# Nanobody variants against an Enterococcus bacteriocin immunity protein

The target, bacteriocin immunity protein from Enterococcus: MDKESKQLVHALYNSLGSNHEENYVELKEVLMKVYKKLDKPINDDLVMSRLVNYIYFKNLTQKLKFTEEQNQIITKMNEIAKTAGVNNAYKGYLGSVSQFD

The starting nanobody, numbered sequentially along its chain: EVQLVESGGRLVRTGGSLRLSCAASGRTSGSRIVGWFRQAPGKEREVVAAINWSDGSTWHADFVKGRFTISRDNAKNTVYLQMNSLKPEDTAVYYCAANVSEDGRMPKIYYWGQGTQVTVSS

Structure prediction before any mutation:
Amino acid sequence: MDKESKQLVHALYNSLGSNHEENYVELKEVLMKVYKKLDKPINDDLVMSRLVNYIYFKNLTQKLKFTEEQNQIITKMNEIAKTAGVNNAYKGYLGSVSQFD
Amino acid sequence: EVQLVESGGRLVRTGGSLRLSCAASGRTSGSRIVGWFRQAPGKEREVVAAINWSDGSTWHADFVKGRFTISRDNAKNTVYLQMNSLKPEDTAVYYCAANVSEDGRMPKIYYWGQGTQVTVSS
Repeated sequence: MDKESKQLVHALYNSLGSNHEENYVELKEVLMKVYKKLDKPINDDLVMSRLVNYIYFKNLTQKLKFTEEQNQIITKMNEIAKTAGVNNAYKGYLGSVSQFD
Repeated sequence: EVQLVESGGRLVRTGGSLRLSCAASGRTSGSRIVGWFRQAPGKEREVVAAINWSDGSTWHADFVKGRFTISRDNAKNTVYLQMNSLKPEDTAVYYCAANVSEDGRMPKIYYWGQGTQVTVSS
């Protein structure tokens, strides 16, 4: 039984297909790392907040563009991410892949 | 809605320093990412640095790494770009931009300032 956060991450990953462009390859790597973290009893909204921040950043820089279907998935991810609130204390680099290690 | 006003752009000599400000007003509680962009004549607009409004995490483009620093003053709702070791190549109009989360939708860049001119002379 997969929780909603894992289902959304899996769906976005699959939607990217075999795209070899480096920014999409990086996003797929990030999604796999997040998927593994979500297997553990952790604060899902914090992990999802960091993921959505990464996605928003890559979209802001024009390095990632999304289809309407992908935007719907990301919108649902953001609903989970919003519960992280102002207590999210992460101070690392925006867009860092290593934050998901 | 959010309004952004850039300030601080001026003429400086190569090697000089300059701090740009981006004052945000309006409904800023929904903002997620604020970025500085620049556009030189005849070139496409490019991102320089970005900051997450709520957690303060940052990013800097490789071409400004070690020279430019983005920061935020929570009390003033203002984002800064400290620009050191300026080069003629940094000559551009600098813009700040923000995205916001609206009704659970993934935001696009929706709010741009009018820009501030930075000119770096030889």

All structures and binding outcomes here were computed rather than measured.

## The CDR1 and CDR2 contacts

Candidate 1 was Arg32→Lys/Asp55→Arg. Binder Arg32 had hydrogen-bonded to target Asn53 and Asn78 and rested on Tyr56, while Asp55 lay against target Tyr90. Predicted affinity decreased, and the start remained the parent sequence. The variant could not be placed reliably on the target, leaving the cause unclear.

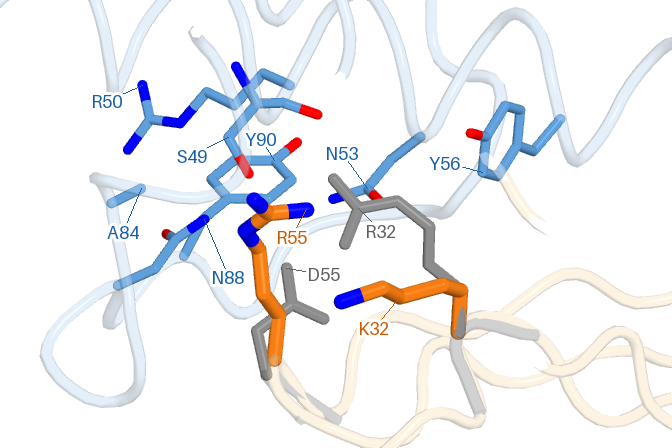
Arg32→Lys/Asp55→Arg overlaid on the parent's pose near target Asn53, Tyr56 and Tyr90, with old side chains gray, new ones orange and target residues blue. Each close-up shows one of several predicted models, with close polar atoms joined by dashes; the text counts only contacts that most of the models share.

Candidate 2 carried Thr58→Ser/Ser101→Glu. Thr58 had shared a backbone hydrogen bond with target Leu94, and Ser101 had grazed target Tyr56, Asn78 and Lys82. The pair was predicted to bind better and was kept. Ser58 made only faint contact, but Glu101 hydrogen-bonded to Asn78 and formed a salt bridge with Lys82. A longer, acidic side chain probably suited this polar patch.

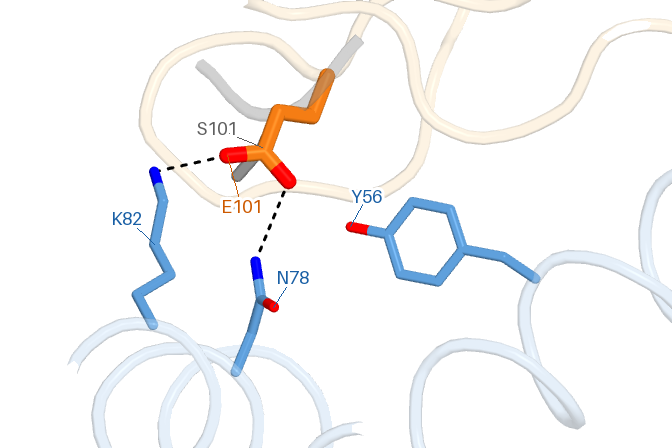
Ser101→Glu beside target Tyr56, Asn78 and Lys82.

## Around target Leu60 and Lys82

In candidate 3, Glu101→Gly/Tyr110→Leu replaced that glutamate and a tyrosine lying against target Leu60. Predicted affinity increased, and both edits entered the parent sequence. Gly101 made no lasting contact, Leu110 still met Leu60, and binder Met106 gained a backbone hydrogen bond to target Asn71. Leucine may have fitted its nonpolar neighbor well enough to outweigh the lost salt bridge.

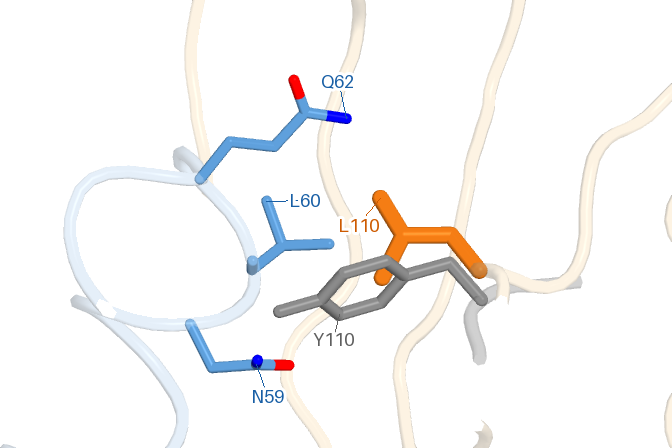
Tyr110→Leu near target Asn59, Leu60 and Gln62, with the old binder overlaid on the new pose.

Candidate 4, Ser54→Arg/Leu110→Tyr, changed a serine with no stable partner and the leucine on target Leu60. It was predicted to bind far more weakly and was dropped. Arg54 found no partner either, while Tyr110 touched Leu60 and hydrogen-bonded to target Asn59. Those bonds may not have repaid the cost of accommodating a larger, more polar side chain.

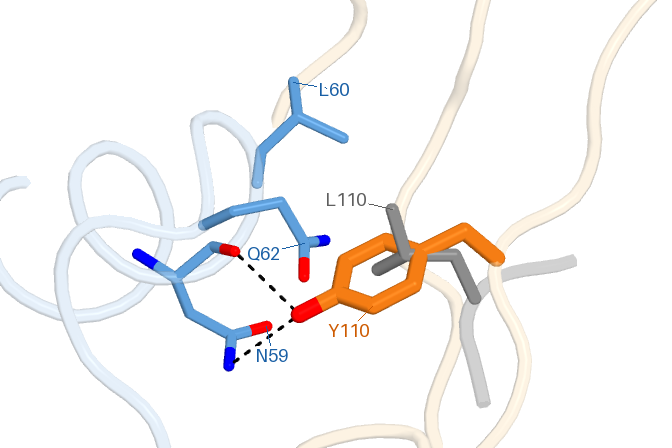
Leu110→Tyr beside target Asn59, Leu60 and Gln62.

Candidate 5 introduced Gly30→Trp/Ala50→Lys. Gly30 had brushed target Lys82, and Ala50 had sat against target Phe57. Predicted affinity fell sharply, so neither edit was retained. No dependable binding arrangement emerged. A long, charged lysine plausibly fitted poorly against the aromatic ring, although the bulky tryptophan could also have interfered.

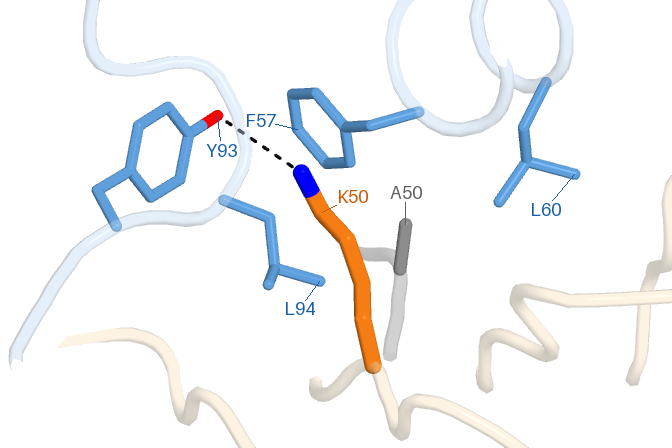
Ala50→Lys near target Phe57, Leu60 and Leu94.

Candidate 6, Ser54→Arg/Gly101→Glu, altered two residues without steady target contacts. It was predicted to bind more tightly and became the parent sequence. Arg54 stayed unengaged, whereas Glu101 recovered its bonds to target Asn78 and Lys82, the likely source of the gain. This also suggested that Leu110 had driven the improvement in candidate 3, and that its removal, rather than Arg54, had hurt candidate 4.

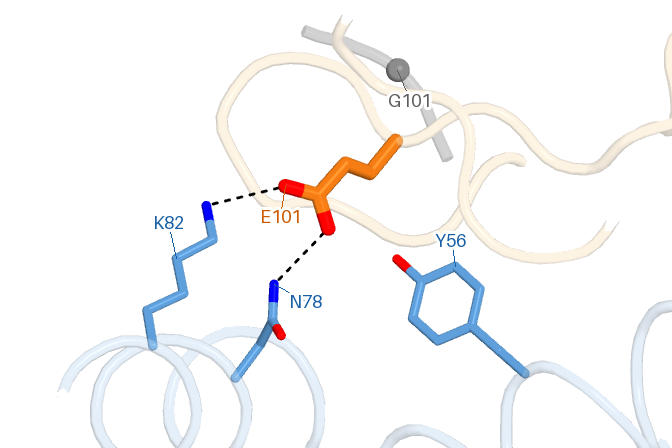
Gly101→Glu beside target Tyr56, Asn78 and Lys82.

## CDR2 and the far end of CDR3

Candidate 7 combined Asn52→Thr/Gly104→Arg. Asn52 had hydrogen-bonded to target Asn53, and Gly104 had skimmed target Tyr56, Thr75, Asn78 and Lys82. It was predicted to bind worse and was set aside. Thr52 touched Asn53 and target Leu94 without that bond, Arg104 held no contact, and binder Asn99 lost its hydrogen bond to target Asn59. The missing polar links may explain the decline.

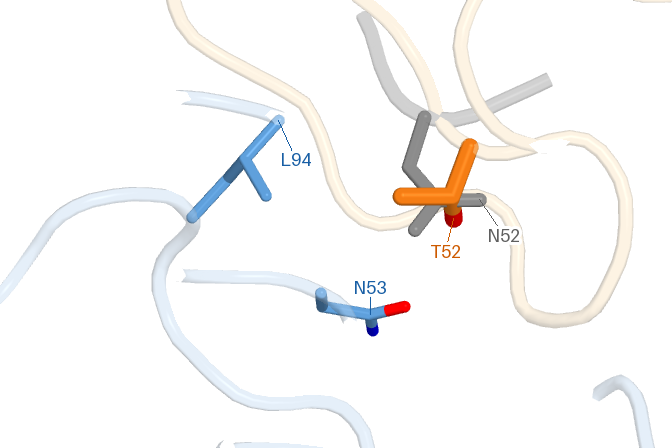
Asn52→Thr beside target Asn53 and Leu94.

Candidate 8 was Ser57→Tyr/Met106→Ile. Ser57 had lightly touched target Tyr90, Gly92 and Leu94, while Met106 nestled among target Ile55, Tyr56, Asn59 and Phe66. Predicted affinity decreased greatly, and the parent sequence stood. Tyr57 added packing and a hydrogen bond to the Gly92 backbone. Ile106 lost Ile55, and its backbone bond moved from Tyr56 to target Asn71. Branched isoleucine perhaps seated the loop less well than flexible methionine, though neither edit was tested alone.

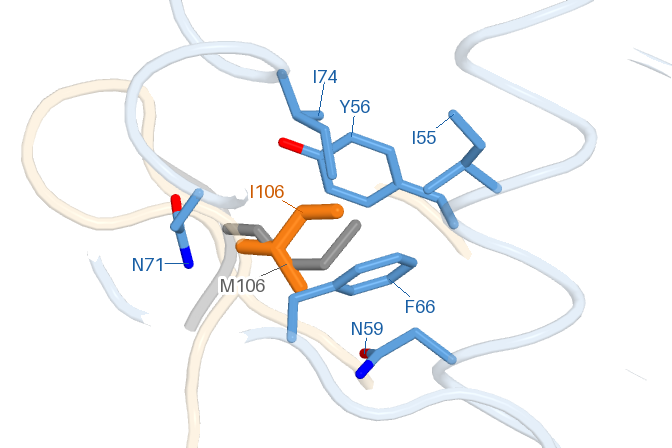
Met106→Ile among target Ile55, Tyr56, Phe66 and Asn71.

Candidate 9, Ser31→Arg/Ile109→Asp, replaced two residues that had no persistent hold on the target. Predicted affinity rose, and both edits were carried forward. Arg31 remained free and Asp109 only grazed target Lys65, but binder Lys108 gained a backbone hydrogen bond to that lysine and binder Arg105 settled against target Thr75. Attraction between aspartate and Lys65 may have drawn CDR3 closer.

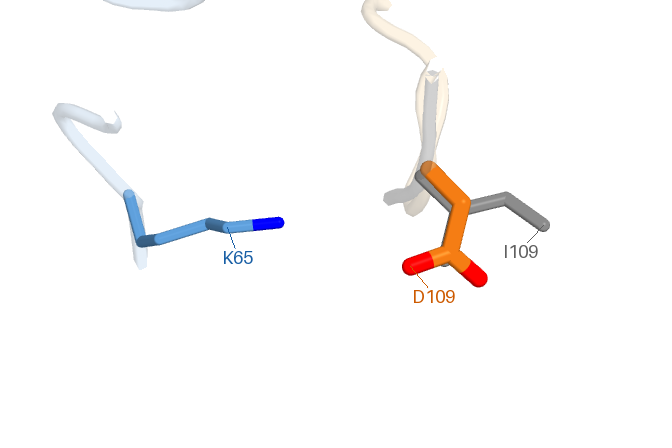
Ile109→Asp beside target Lys65.

## The loops around target Tyr56

Candidate 10 carried Ser58→Asp/Asn99→Pro. Ser58 had just reached target Leu94. Asn99 had packed against target Tyr56 and Leu60, hydrogen-bonding to the Tyr56 backbone and to target Asn59. The variant was predicted to bind far worse and was discarded. Asp58 made a backbone bond with Leu94, but Pro99 kept only the Leu60 contact, and binder Glu101 lost its bond to target Asn78. Proline, unable to donate hydrogen bonds, probably disrupted this network.

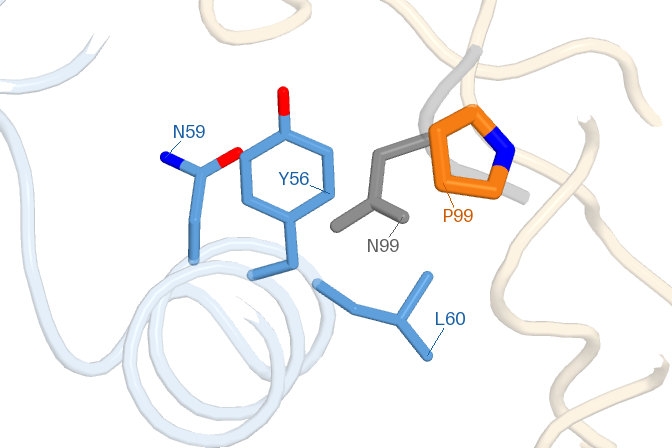
Asn99→Pro beside target Tyr56, Asn59 and Leu60.

In candidate 11, Arg32→Gly/Asp55→Gln removed the arginine contacting target Asn53, Tyr56 and Asn78, and an aspartate skimming target Asn53 and Ala89. Predicted affinity was about unchanged, and the parent sequence was retained. Both new residues made only glancing contacts, but binder Arg31 now hydrogen-bonded to target Ser49 and lay against target Val52, possibly compensating for its lost neighbor.

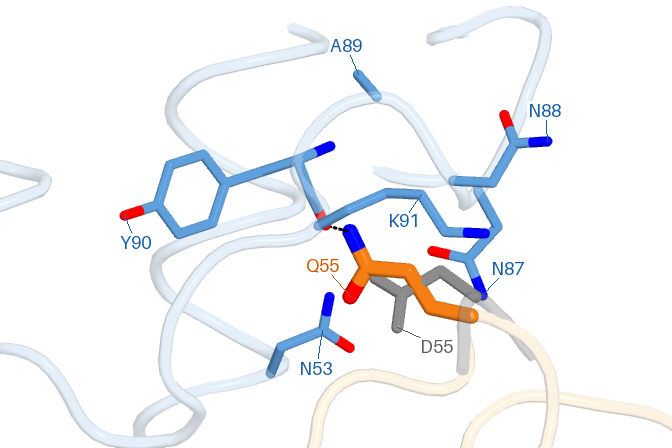
Asp55→Gln near target Asn53, Asn88, Ala89 and Tyr90.

Candidate 12 was Ile33→Val/Asn99→Val. Ile33 had rested on target Tyr56, Phe57 and Leu60, and Asn99 had bonded to target Tyr56 and Asn59. A large decrease in predicted affinity ruled the pair out. Both valines preserved the packing partners, but Val99 made no hydrogen bonds, suggesting that nonpolar contact alone was insufficient there.

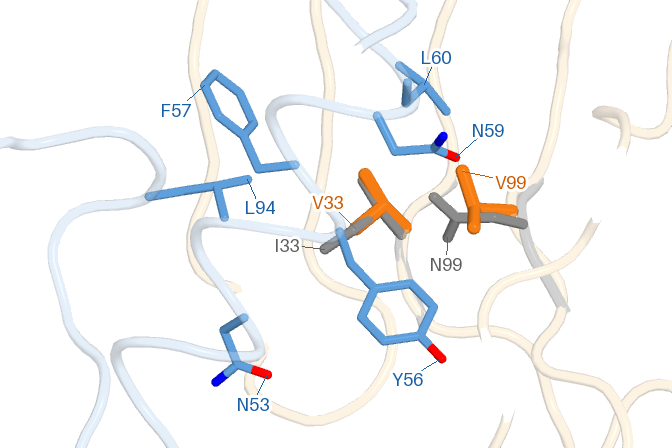
Ile33→Val/Asn99→Val near target Tyr56, Phe57, Asn59 and Leu60.

Candidate 13 introduced Ala98→Pro/Arg105→Asp. Ala98 had brushed target Leu60, while Arg105 had a salt bridge to target Glu68, a backbone bond to Tyr56 and contact with Thr75. It was predicted to bind much more weakly and was not kept. Its position on the target was uncertain. Aspartate could have repelled Glu68, or proline could have distorted the base of CDR3.

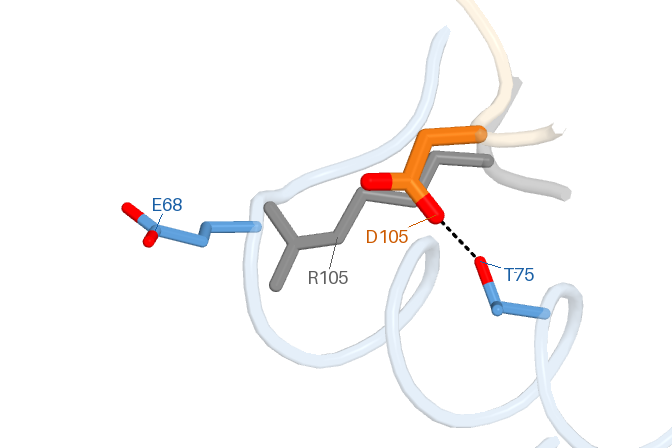
Arg105→Asp near target Glu68 and Thr75.

Candidate 14, Asn99→Glu/Met106→Phe, changed the asparagine bonded to target Tyr56 and Asn59 and the methionine reaching target Ile55 and Phe66. Predicted affinity decreased, leaving the parent sequence in place. Glu99 kept the Asn59 bond but bonded to the backbone of target Leu60 instead of Tyr56. Phe106 additionally reached target Asn71 and Ile74, and its backbone bond shifted from Tyr56 to target Thr75. The larger residues may have displaced the loop despite their broader contacts.

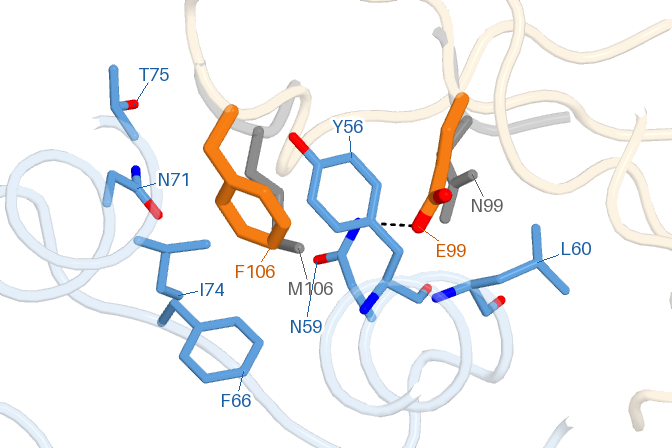
Asn99→Glu/Met106→Phe among target Tyr56, Asn59, Leu60, Phe66 and Thr75.

Candidate 15 made the edits Asn99→Ser/Arg105→Lys, where Asn99 had bonded to target Tyr56 and Asn59, and Arg105 had engaged target Tyr56, Glu68 and Thr75. It was predicted to bind worse and was dropped. Ser99 scarcely reached the target, and Lys105 retained only the Glu68 salt bridge. Preserving polarity and charge was apparently not enough with shorter side chains.

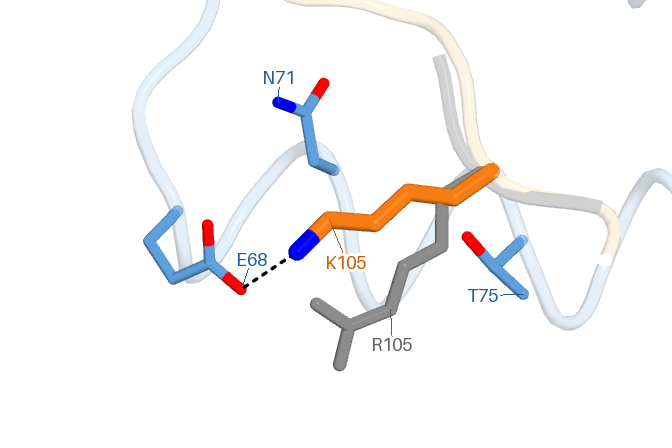
Arg105→Lys near target Glu68, Asn71 and Thr75.

Candidate 16, Trp59→Tyr/Asn99→Tyr, replaced the tryptophan covering target Phe57 and Leu94 and the asparagine held by target Tyr56, Asn59 and Leu60. Predicted affinity fell steeply, and the edits were rejected. No trustworthy complex was obtained. Tyrosine might have crowded position 99 or covered less nonpolar surface at binder position 59.

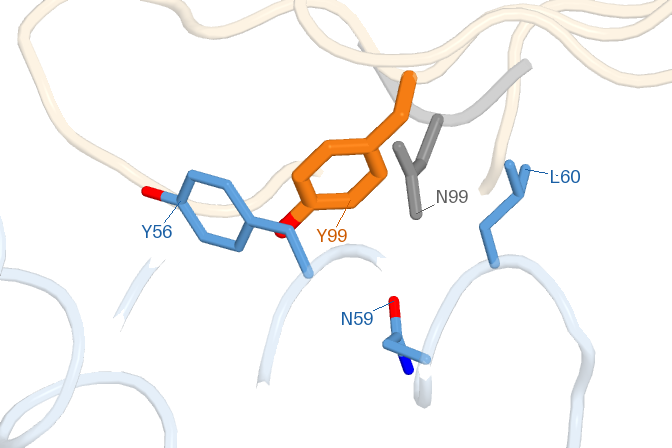
Asn99→Tyr near target Tyr56, Asn59 and Leu60.

## The whole interface

Candidate 9 was the best overall and was predicted to bind far better than the start, with a confidently modeled interface. It carried Ser31→Arg/Ser54→Arg/Thr58→Ser/Ser101→Glu/Ile109→Asp/Tyr110→Leu.

Its sequence: EVQLVESGGRLVRTGGSLRLSCAASGRTSGRRIVGWFRQAPGKEREVVAAINWRDGSSWHADFVKGRFTISRDNAKNTVYLQMNSLKPEDTAVYYCAANVEEDGRMPKDLYWGQGTQVTVSS

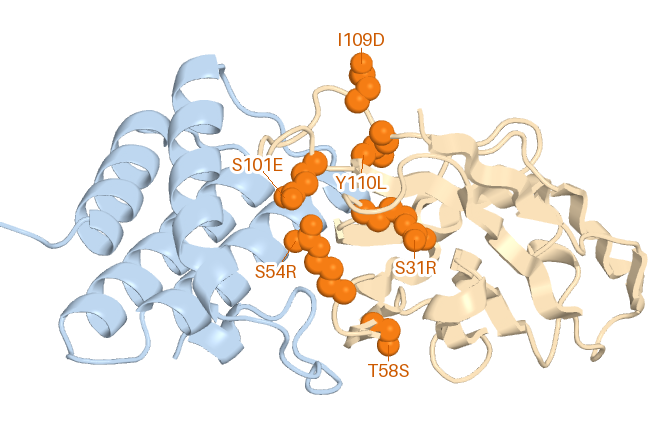
The final complex, with the target pale blue, the binder pale orange and side chains differing from the start as orange spheres.

The predictions favored a binder that covered target Tyr56, Phe57, Leu60 and Leu94 with nonpolar side chains, supplied by Ile33, Phe37, a small Ala50, Trp59 and Leu110. In CDR3 they favored a compact, hydrogen-bonding Asn99, a small Gly104 and a flexible Met106. They also favored complementary charges, with Glu101 facing target Lys82, Arg105 facing target Glu68 and, less certainly, Asp109 near target Lys65. Binder Arg32 made polar contacts but appeared dispensable with Arg31 beside it.

Because edits came in pairs, these preferences remained inferences. Still, every candidate that replaced binder Asn99, Arg105 or Met106 lost predicted affinity. The predictions also argued against proline at the base of CDR3, lysine at binder position 50 and tyrosine at 110, and against gaining contacts at the expense of the hydrogen bonds to target Tyr56.